How can a small helical protein cover a patch where exposed aromatic rings sit among charged side chains? Burying the rings is favorable, but stripping water from their charged neighbors has a cost. This is the problem a cold-shock protein from the Terrabacteria group poses to an 84-residue minibinder.

Target sequence: MPTGTVKWFNAEKGYGFISREGGADVFVHFSAIEGSGYRSLEEGQNVEFESGPGRKGEEARDVRVI

Starting binder: ALLMAFHIISTRILDNATGETADEALRELKRTFNTFKAAEKKAAASGEDSEDDAKYAIEPGRDQYERAKRKIKKKKAALKAANQ

The two are predicted to dock like this:
């Protein structure tokens, strides 16, 4: 499962970027975060995610904090 | 695609900046952001993307620009303080 670290996340607007080893940073929208309730990330959190094409280029999907 | 390119370039500008090169880095960052905005607006005007798509890309791009700008200015301020 691909993993990365939240580089920054704007909780007010619900988007940010995830850094990863061996690849470019990946855009994340709050709607891609797994779970129910409030979907947010914090800088420095470790996450598992899938990536693929999106509106803004490569985009994270199925993001889960680990 | 344009947002990801801007993110990569702006991150590189930030990472390479020093307190001594901060003014040049800030100018390059601003030019890069203005080019990104113009490219997003041009794509929307030509019908390749909608105006909503362009706005949706520009907002995260602006957040990245402001973050990079803030960090470069911090490097400049740190150098100035060290020279006191």
């Amino acid at each position: 499962m691909p993993t990365g670290t939240v580089k920054w996340f704007n909780a007010e607007k619900g988007y940010g970027f995830i850094s990863r080893e061996g690849g470019a940073d990946v855009f994340v929208h709050f709607s891609a975060i797994e779970g129910s309730g409030y979907r947010s990330l914090e800088e420095g959190q470790n996450v598992e995610f899938e990536s693929g094409p999106g509106r803004k280029g490569e985009e994270a999907r199925d993001v889960r904090v680990i | 695609a344009l947002l990801m390119a801007f993110h990569i370039i702006s991150t590189r500008i930030l990472d390479n900046a020093t307190g001594e090169t901060a003014d040049e880095a800030l100018r390059e960052l601003k030019r890069t952001f203005n080019t990104f905005k113009a490219a997003e607006k041009k794509a929307a005007a030509s019908g390749e993307d909608s105006e909503d798509d362009a706005k949706y890309a520009i907002e995260p791009g602006r957040d990245q620009y402001e973050r990079a700008k803030r960090k470069i200015k911090k490097k400049k301020a740190a150098l100035k303080a060290a020279n006191q």

Nothing here is measured in a lab: the structures are computed, and each effect is judged from the modelled interface. Every trial makes its swaps in the running best binder and is compared with it.

## Trial 1: D63L

What happens when D63L puts a leucine in place of an aspartate on helix 3?

Prediction: The variant is predicted to bind far worse. The aspartate lies against target W8 and Y15, hydrogen bonds to target N10 and Y15, and forms a salt bridge with target K13. Leucine can make none of these polar links, which may be why the model cannot place the variant reliably.

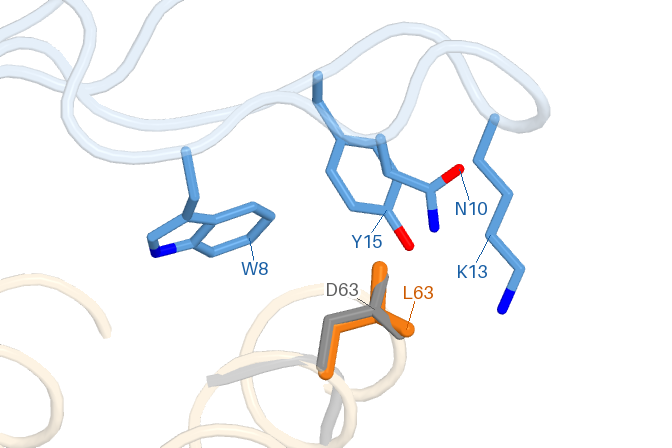
D63L laid onto the earlier design's pose, with the old side chain gray, the new one orange, and target W8, N10, K13 and Y15 blue. The close-ups each come from a single predicted structure, whose polar contacts are dashed; the description keeps to bonds found in a majority of the models.

## Trial 2: D53E

How does D53E, a longer acid on helix 3, fare?

Prediction: Predicted binding is reduced. Binder D53 pairs with R55 in a target loop, whereas the glutamate variant has no dependable docking. The charge is the same, so reach or geometry may matter.

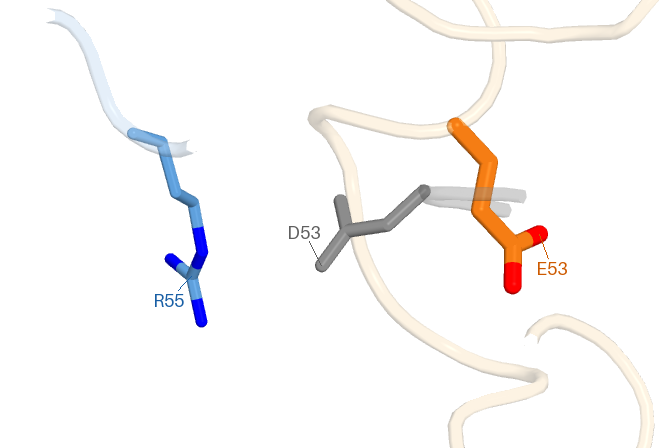
D53E beside target R55.

## Trial 3: L3R

What does L3R do near the start of helix 1?

Prediction: The swap is predicted to be harmful. The leucine rests on target F17, F27 and K56. Where arginine would sit is uncertain, but its positive charge probably suits the neighboring lysine poorly.

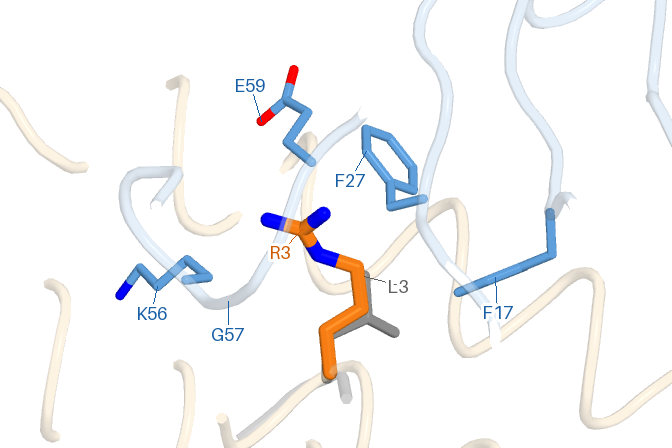
L3R with target F17, F27, K56, G57 and E59.

## Trial 4: H7R

What follows from H7R, further along helix 1?

Prediction: This is expected to be a much weaker binder. Histidine does two jobs, touching target F17 and hydrogen bonding to target D25. Arginine could attract that aspartate but may be too long to serve both partners, and no clear arrangement emerges for it.

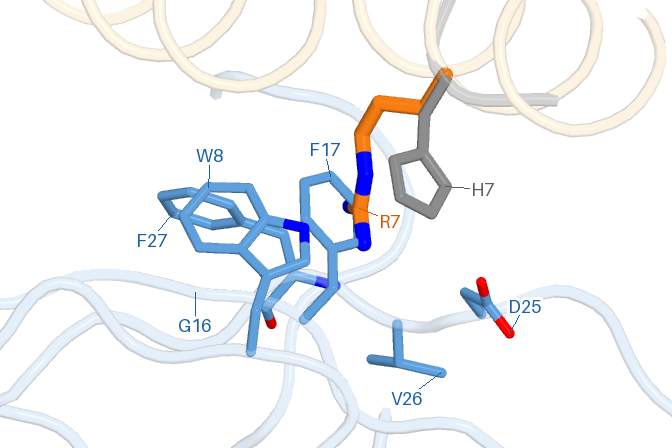
H7R laid onto the earlier design's pose, with target W8, G16, F17, D25, V26 and F27.

## Trial 5: M4R

How does the complex respond to M4R on the same helix?

Prediction: The swap is predicted to destabilize the complex severely. Methionine lays a flexible, nonpolar chain against target F17 and G57. The variant's placement is unreliable, plausibly because a charge is costly to bury there.

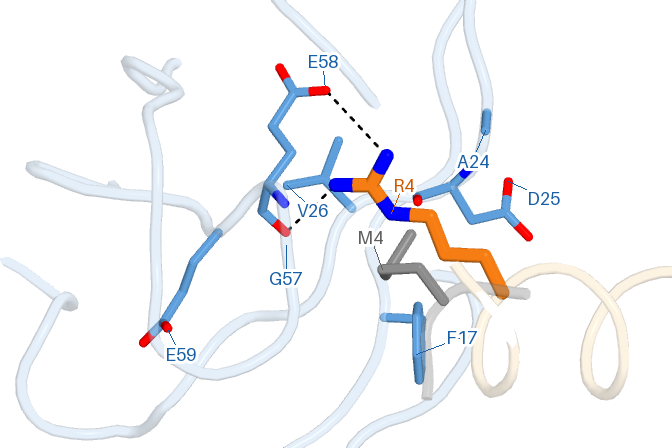
M4R with target F17, A24, D25, V26, G57, E58 and E59.

## Trial 6: D53F + D63F

What if D53F + D63F turns two helix 3 acids into aromatic rings?

Prediction: The pair is predicted to bind worse. Phenylalanines cannot replace the salt bridges to target R55 and K13 or the hydrogen bonds to target N10 and Y15, and the docking becomes uncertain. Neither swap's share of the loss can be separated out.

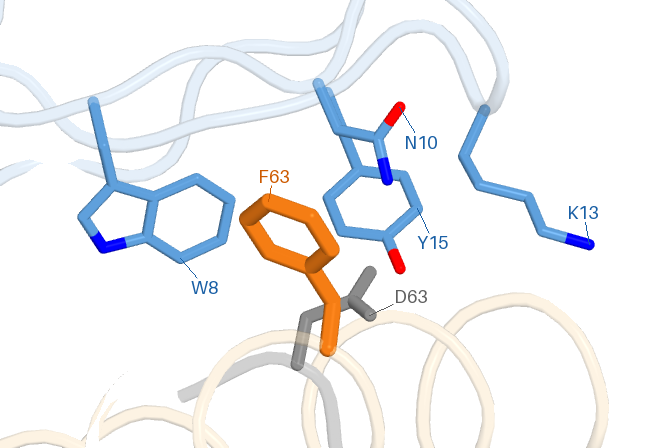
D63F with target W8, N10, K13 and Y15.

## Trial 7: P60I

What comes of P60I, which replaces a proline within helix 3?

Prediction: Predicted binding is greatly improved, and this becomes the running best. Like proline, isoleucine touches target Y15 and F27, but its branched chain may cover the rings better, and its backbone NH may steady the helix.

The surroundings shift too. Binder Y56 now meets target Y15, binder E59 forms a salt bridge with target K13, and binder L3 leaves target F17 and F27.

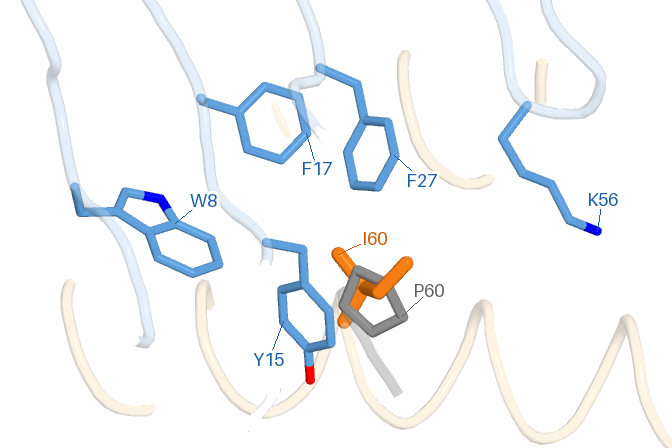
P60I with target W8, Y15, F17, F27 and K56.

## Trial 8: D49E + A57D

How does D49E + A57D fare, lengthening a loop acid and adding an acid to helix 3?

Prediction: The variant is predicted to bind better, and both swaps enter the running best. Neither old residue has a steady target partner. Binder D57 now forms salt bridges with target R55 and K56, while binder E49 only grazes that arginine.

Elsewhere, binder D53 settles against target R55 and binder I60 reaches target F17, though binder D63 loses its salt bridge to target K13. Charge pairing with the basic loop is a likely explanation, but neither swap is tested alone.

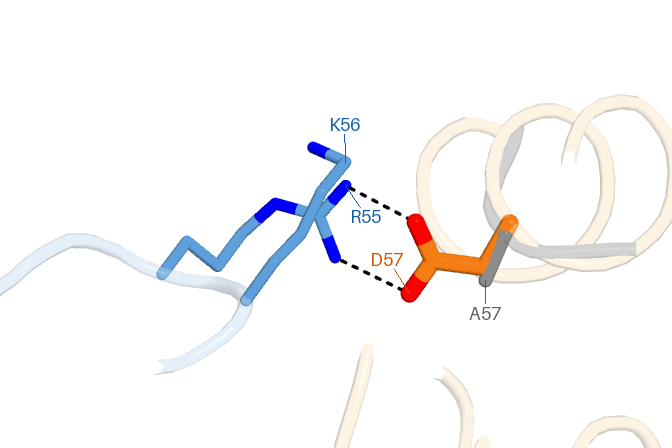
A57D with target R55 and K56.

## Trial 9: I60Y

What happens when I60Y offers the target's rings another ring?

Prediction: The variant is expected to be a far weaker binder. Isoleucine fits among target Y15, F17, F27 and K56, while tyrosine leaves the model unsure of the complex. Its bulk or its hydroxyl may not suit a space that accepts proline and favors isoleucine.

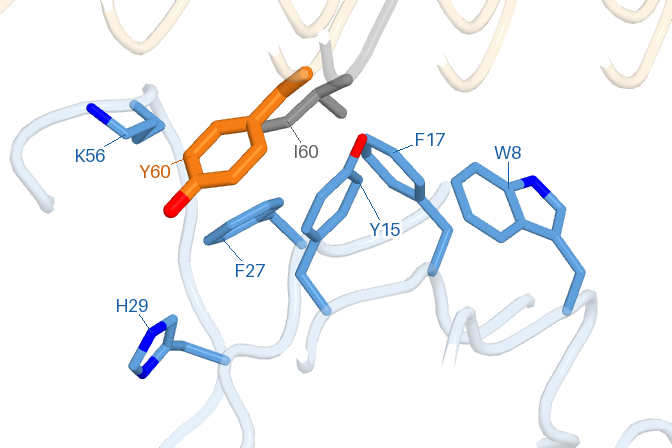
I60Y with target W8, Y15, F17, F27, H29 and K56.

## Trial 10: E59L + D63S

What is the effect of E59L + D63S, which removes two charges from helix 3?

Prediction: Predicted binding is sharply reduced. Leucine cannot keep the glutamate's salt bridge to target K13, and serine may be too short to reproduce the aspartate's hydrogen bonds to target N10 and Y15. No trustworthy structure results, and either swap or both could be responsible.

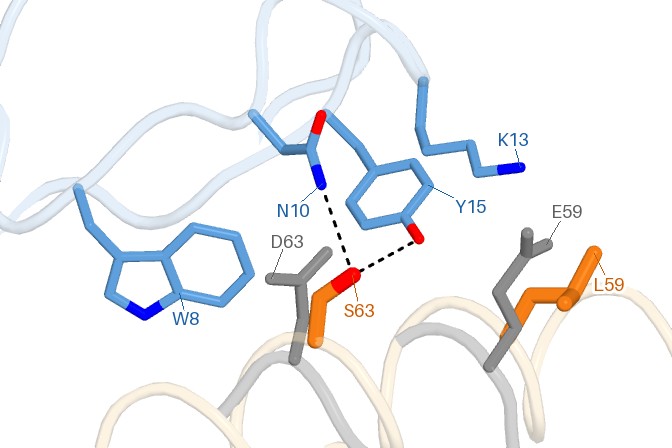
E59L + D63S with target W8, N10, K13 and Y15.

## Trial 11: A1S

What does A1S do by adding a hydroxyl at the binder's N-terminus?

Prediction: The swap is predicted to be helpful and joins the running best. Alanine merely brushes target R55 and K56. Serine lies against target K56 and hydrogen bonds to its backbone, which probably anchors the binder's tip with little added bulk.

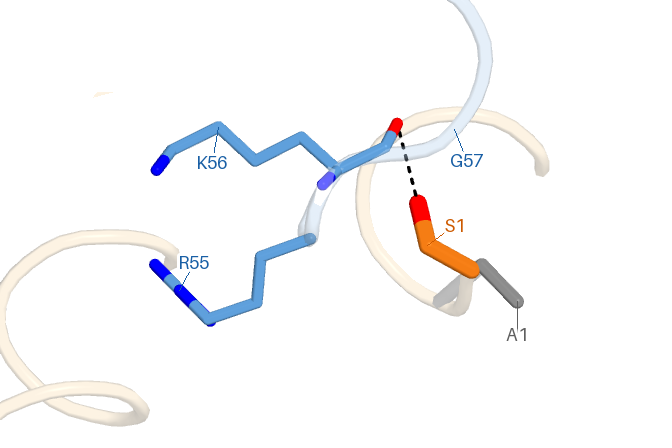
A1S with target R55, K56 and G57.

## Trial 12: D57Y + Q64I

What if D57Y + Q64I gives helix 3 more nonpolar surface?

Prediction: The pair is predicted to destabilize the complex. Tyrosine touches target K56 but gives up the aspartate's salt bridges to target R55 and K56. Isoleucine meets target F17 but lacks the glutamine's hydrogen bond to target W8.

Binder D53 also stops resting against target R55, and a salt bridge between binder K71 and target E43 disappears. The new packing apparently does not repay these losses.

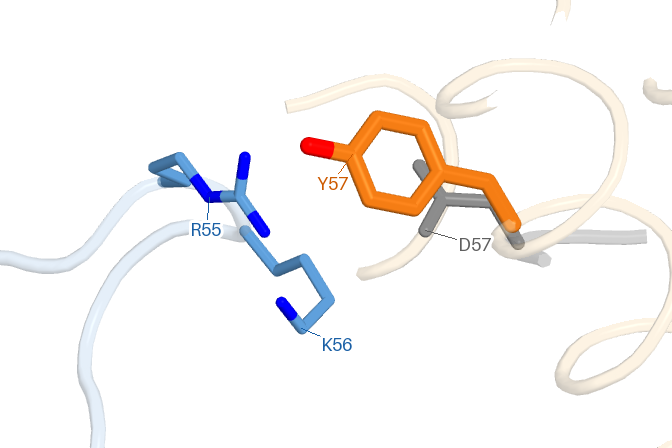
D57Y with target R55 and K56.

## Trial 13: Q64W + R67F

How do the two rings of Q64W + R67F fare on helix 3?

Prediction: Predicted binding is essentially unchanged, and the swaps are not kept. Tryptophan trades the glutamine's hydrogen bond to target W8 for contact with target K7, W8 and F17. Phenylalanine lies on target W8, as arginine does, and also touches target E43, while binder D63 gains contact with target K13. The broader packing may simply balance the lost polar bonding.

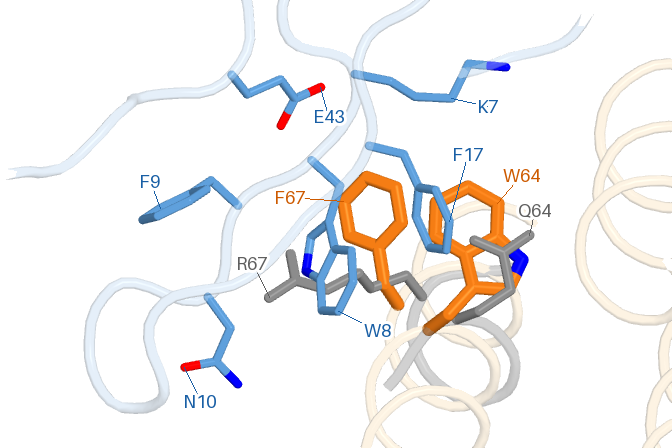
Q64W + R67F with target K7, W8, F9, N10, F17 and E43.

## Trial 14: D53Q

What happens when D53Q replaces a helix 3 acid with a neutral amide?

Prediction: The swap is predicted to be harmless but brings no clear gain, so the running best keeps D53. Glutamine stays against target R55 without the salt bridge, perhaps tolerated because binder D57 also pairs with that arginine. Glutamine is about as long as the glutamate of trial 2, so length alone is a doubtful explanation for that result, although the backgrounds differ.

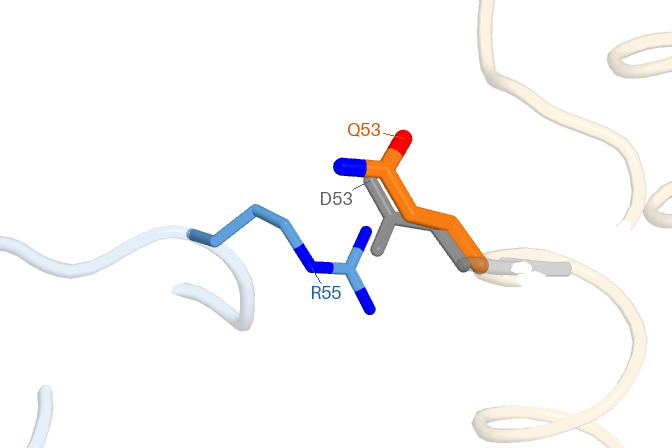
D53Q beside target R55.

## Trial 15: H7F + E40V

What comes of H7F + E40V, on helices 1 and 2?

Prediction: The variant is predicted to bind much worse. Phenylalanine still offers a ring to target F17 but cannot make histidine's hydrogen bond to target D25, and the binding mode is unresolved. Binder E40 has no steady target contact, yet valine could weaken its helix, so the loss cannot be assigned to H7F alone.

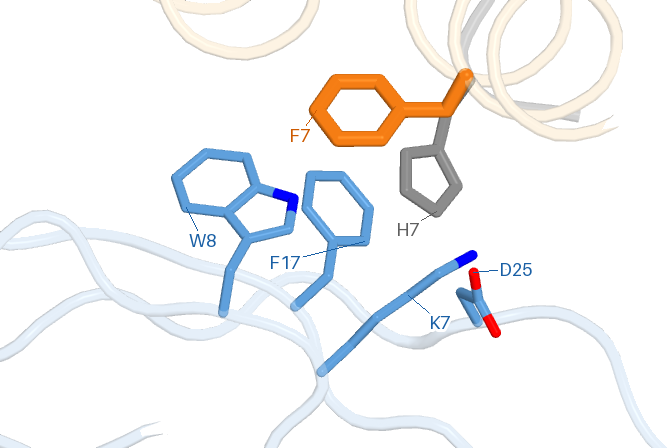
H7F with target K7, W8, F17 and D25.

## Trial 16: D63E

How does D63E fare, keeping the charge while adding a carbon?

Prediction: This is expected to be a weaker binder. Glutamate still touches target W8 and N10 and hydrogen bonds to the latter, but loses both packing and hydrogen bonding with target Y15. The shorter aspartate seems better sized to engage all three.

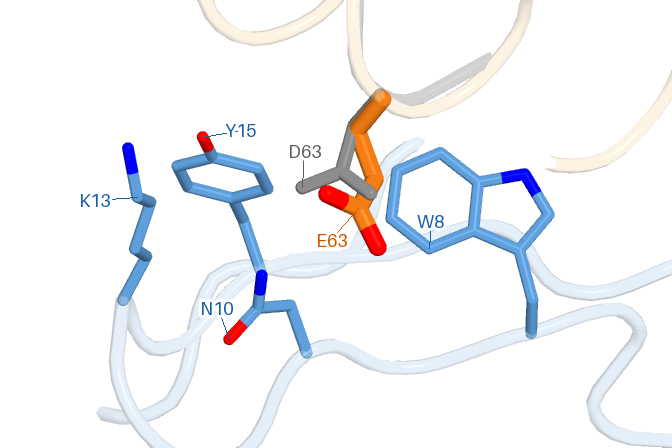
D63E with target W8, N10, K13 and Y15.

## The overall best

The best design comes from trial 11 and carries A1S + D49E + A57D + P60I. It is predicted to bind far better than the start, and its interface is modelled with confidence.

Final binder: SLLMAFHIISTRILDNATGETADEALRELKRTFNTFKAAEKKAAASGEESEDDAKYDIEIGRDQYERAKRKIKKKKAALKAANQ

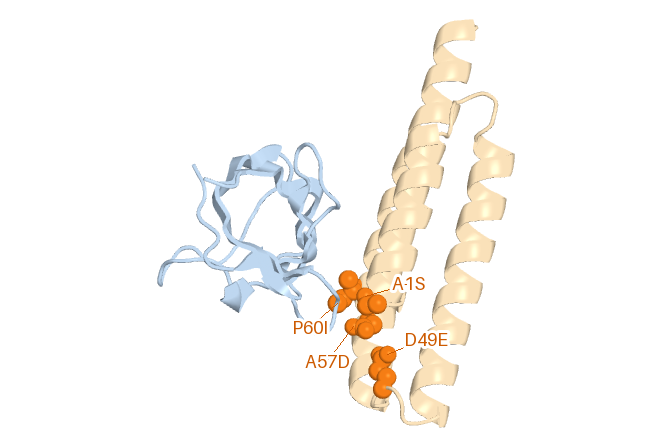
The whole final complex, with the target pale blue, the binder pale orange, and side chains that differ from the start as orange spheres.

## What does this target want from a binder?

The predictions favor a nonpolar center ringed by well-matched polar groups. At binder position 60 they prefer isoleucine, covering target Y15, F17 and F27, with binder M4 and Y56 adding nearby packing. Binder H7 and D63 each combine ring contact with hydrogen bonding, and every variant that alters either is predicted to bind worse.

Around the edge, they favor acids at binder positions 57 and 59, facing target R55, K56 and K13, and a small hydrogen-bonding residue at binder position 1. There is some latitude: D53Q and Q64W + R67F appear tolerated in the best design.

The predictions argue against arginine at binder positions 3, 4 and 7, proline or tyrosine at 60, and a longer acid at 63. They also disfavor trading the interface acids for nonpolar or aromatic side chains, however many rings the target presents.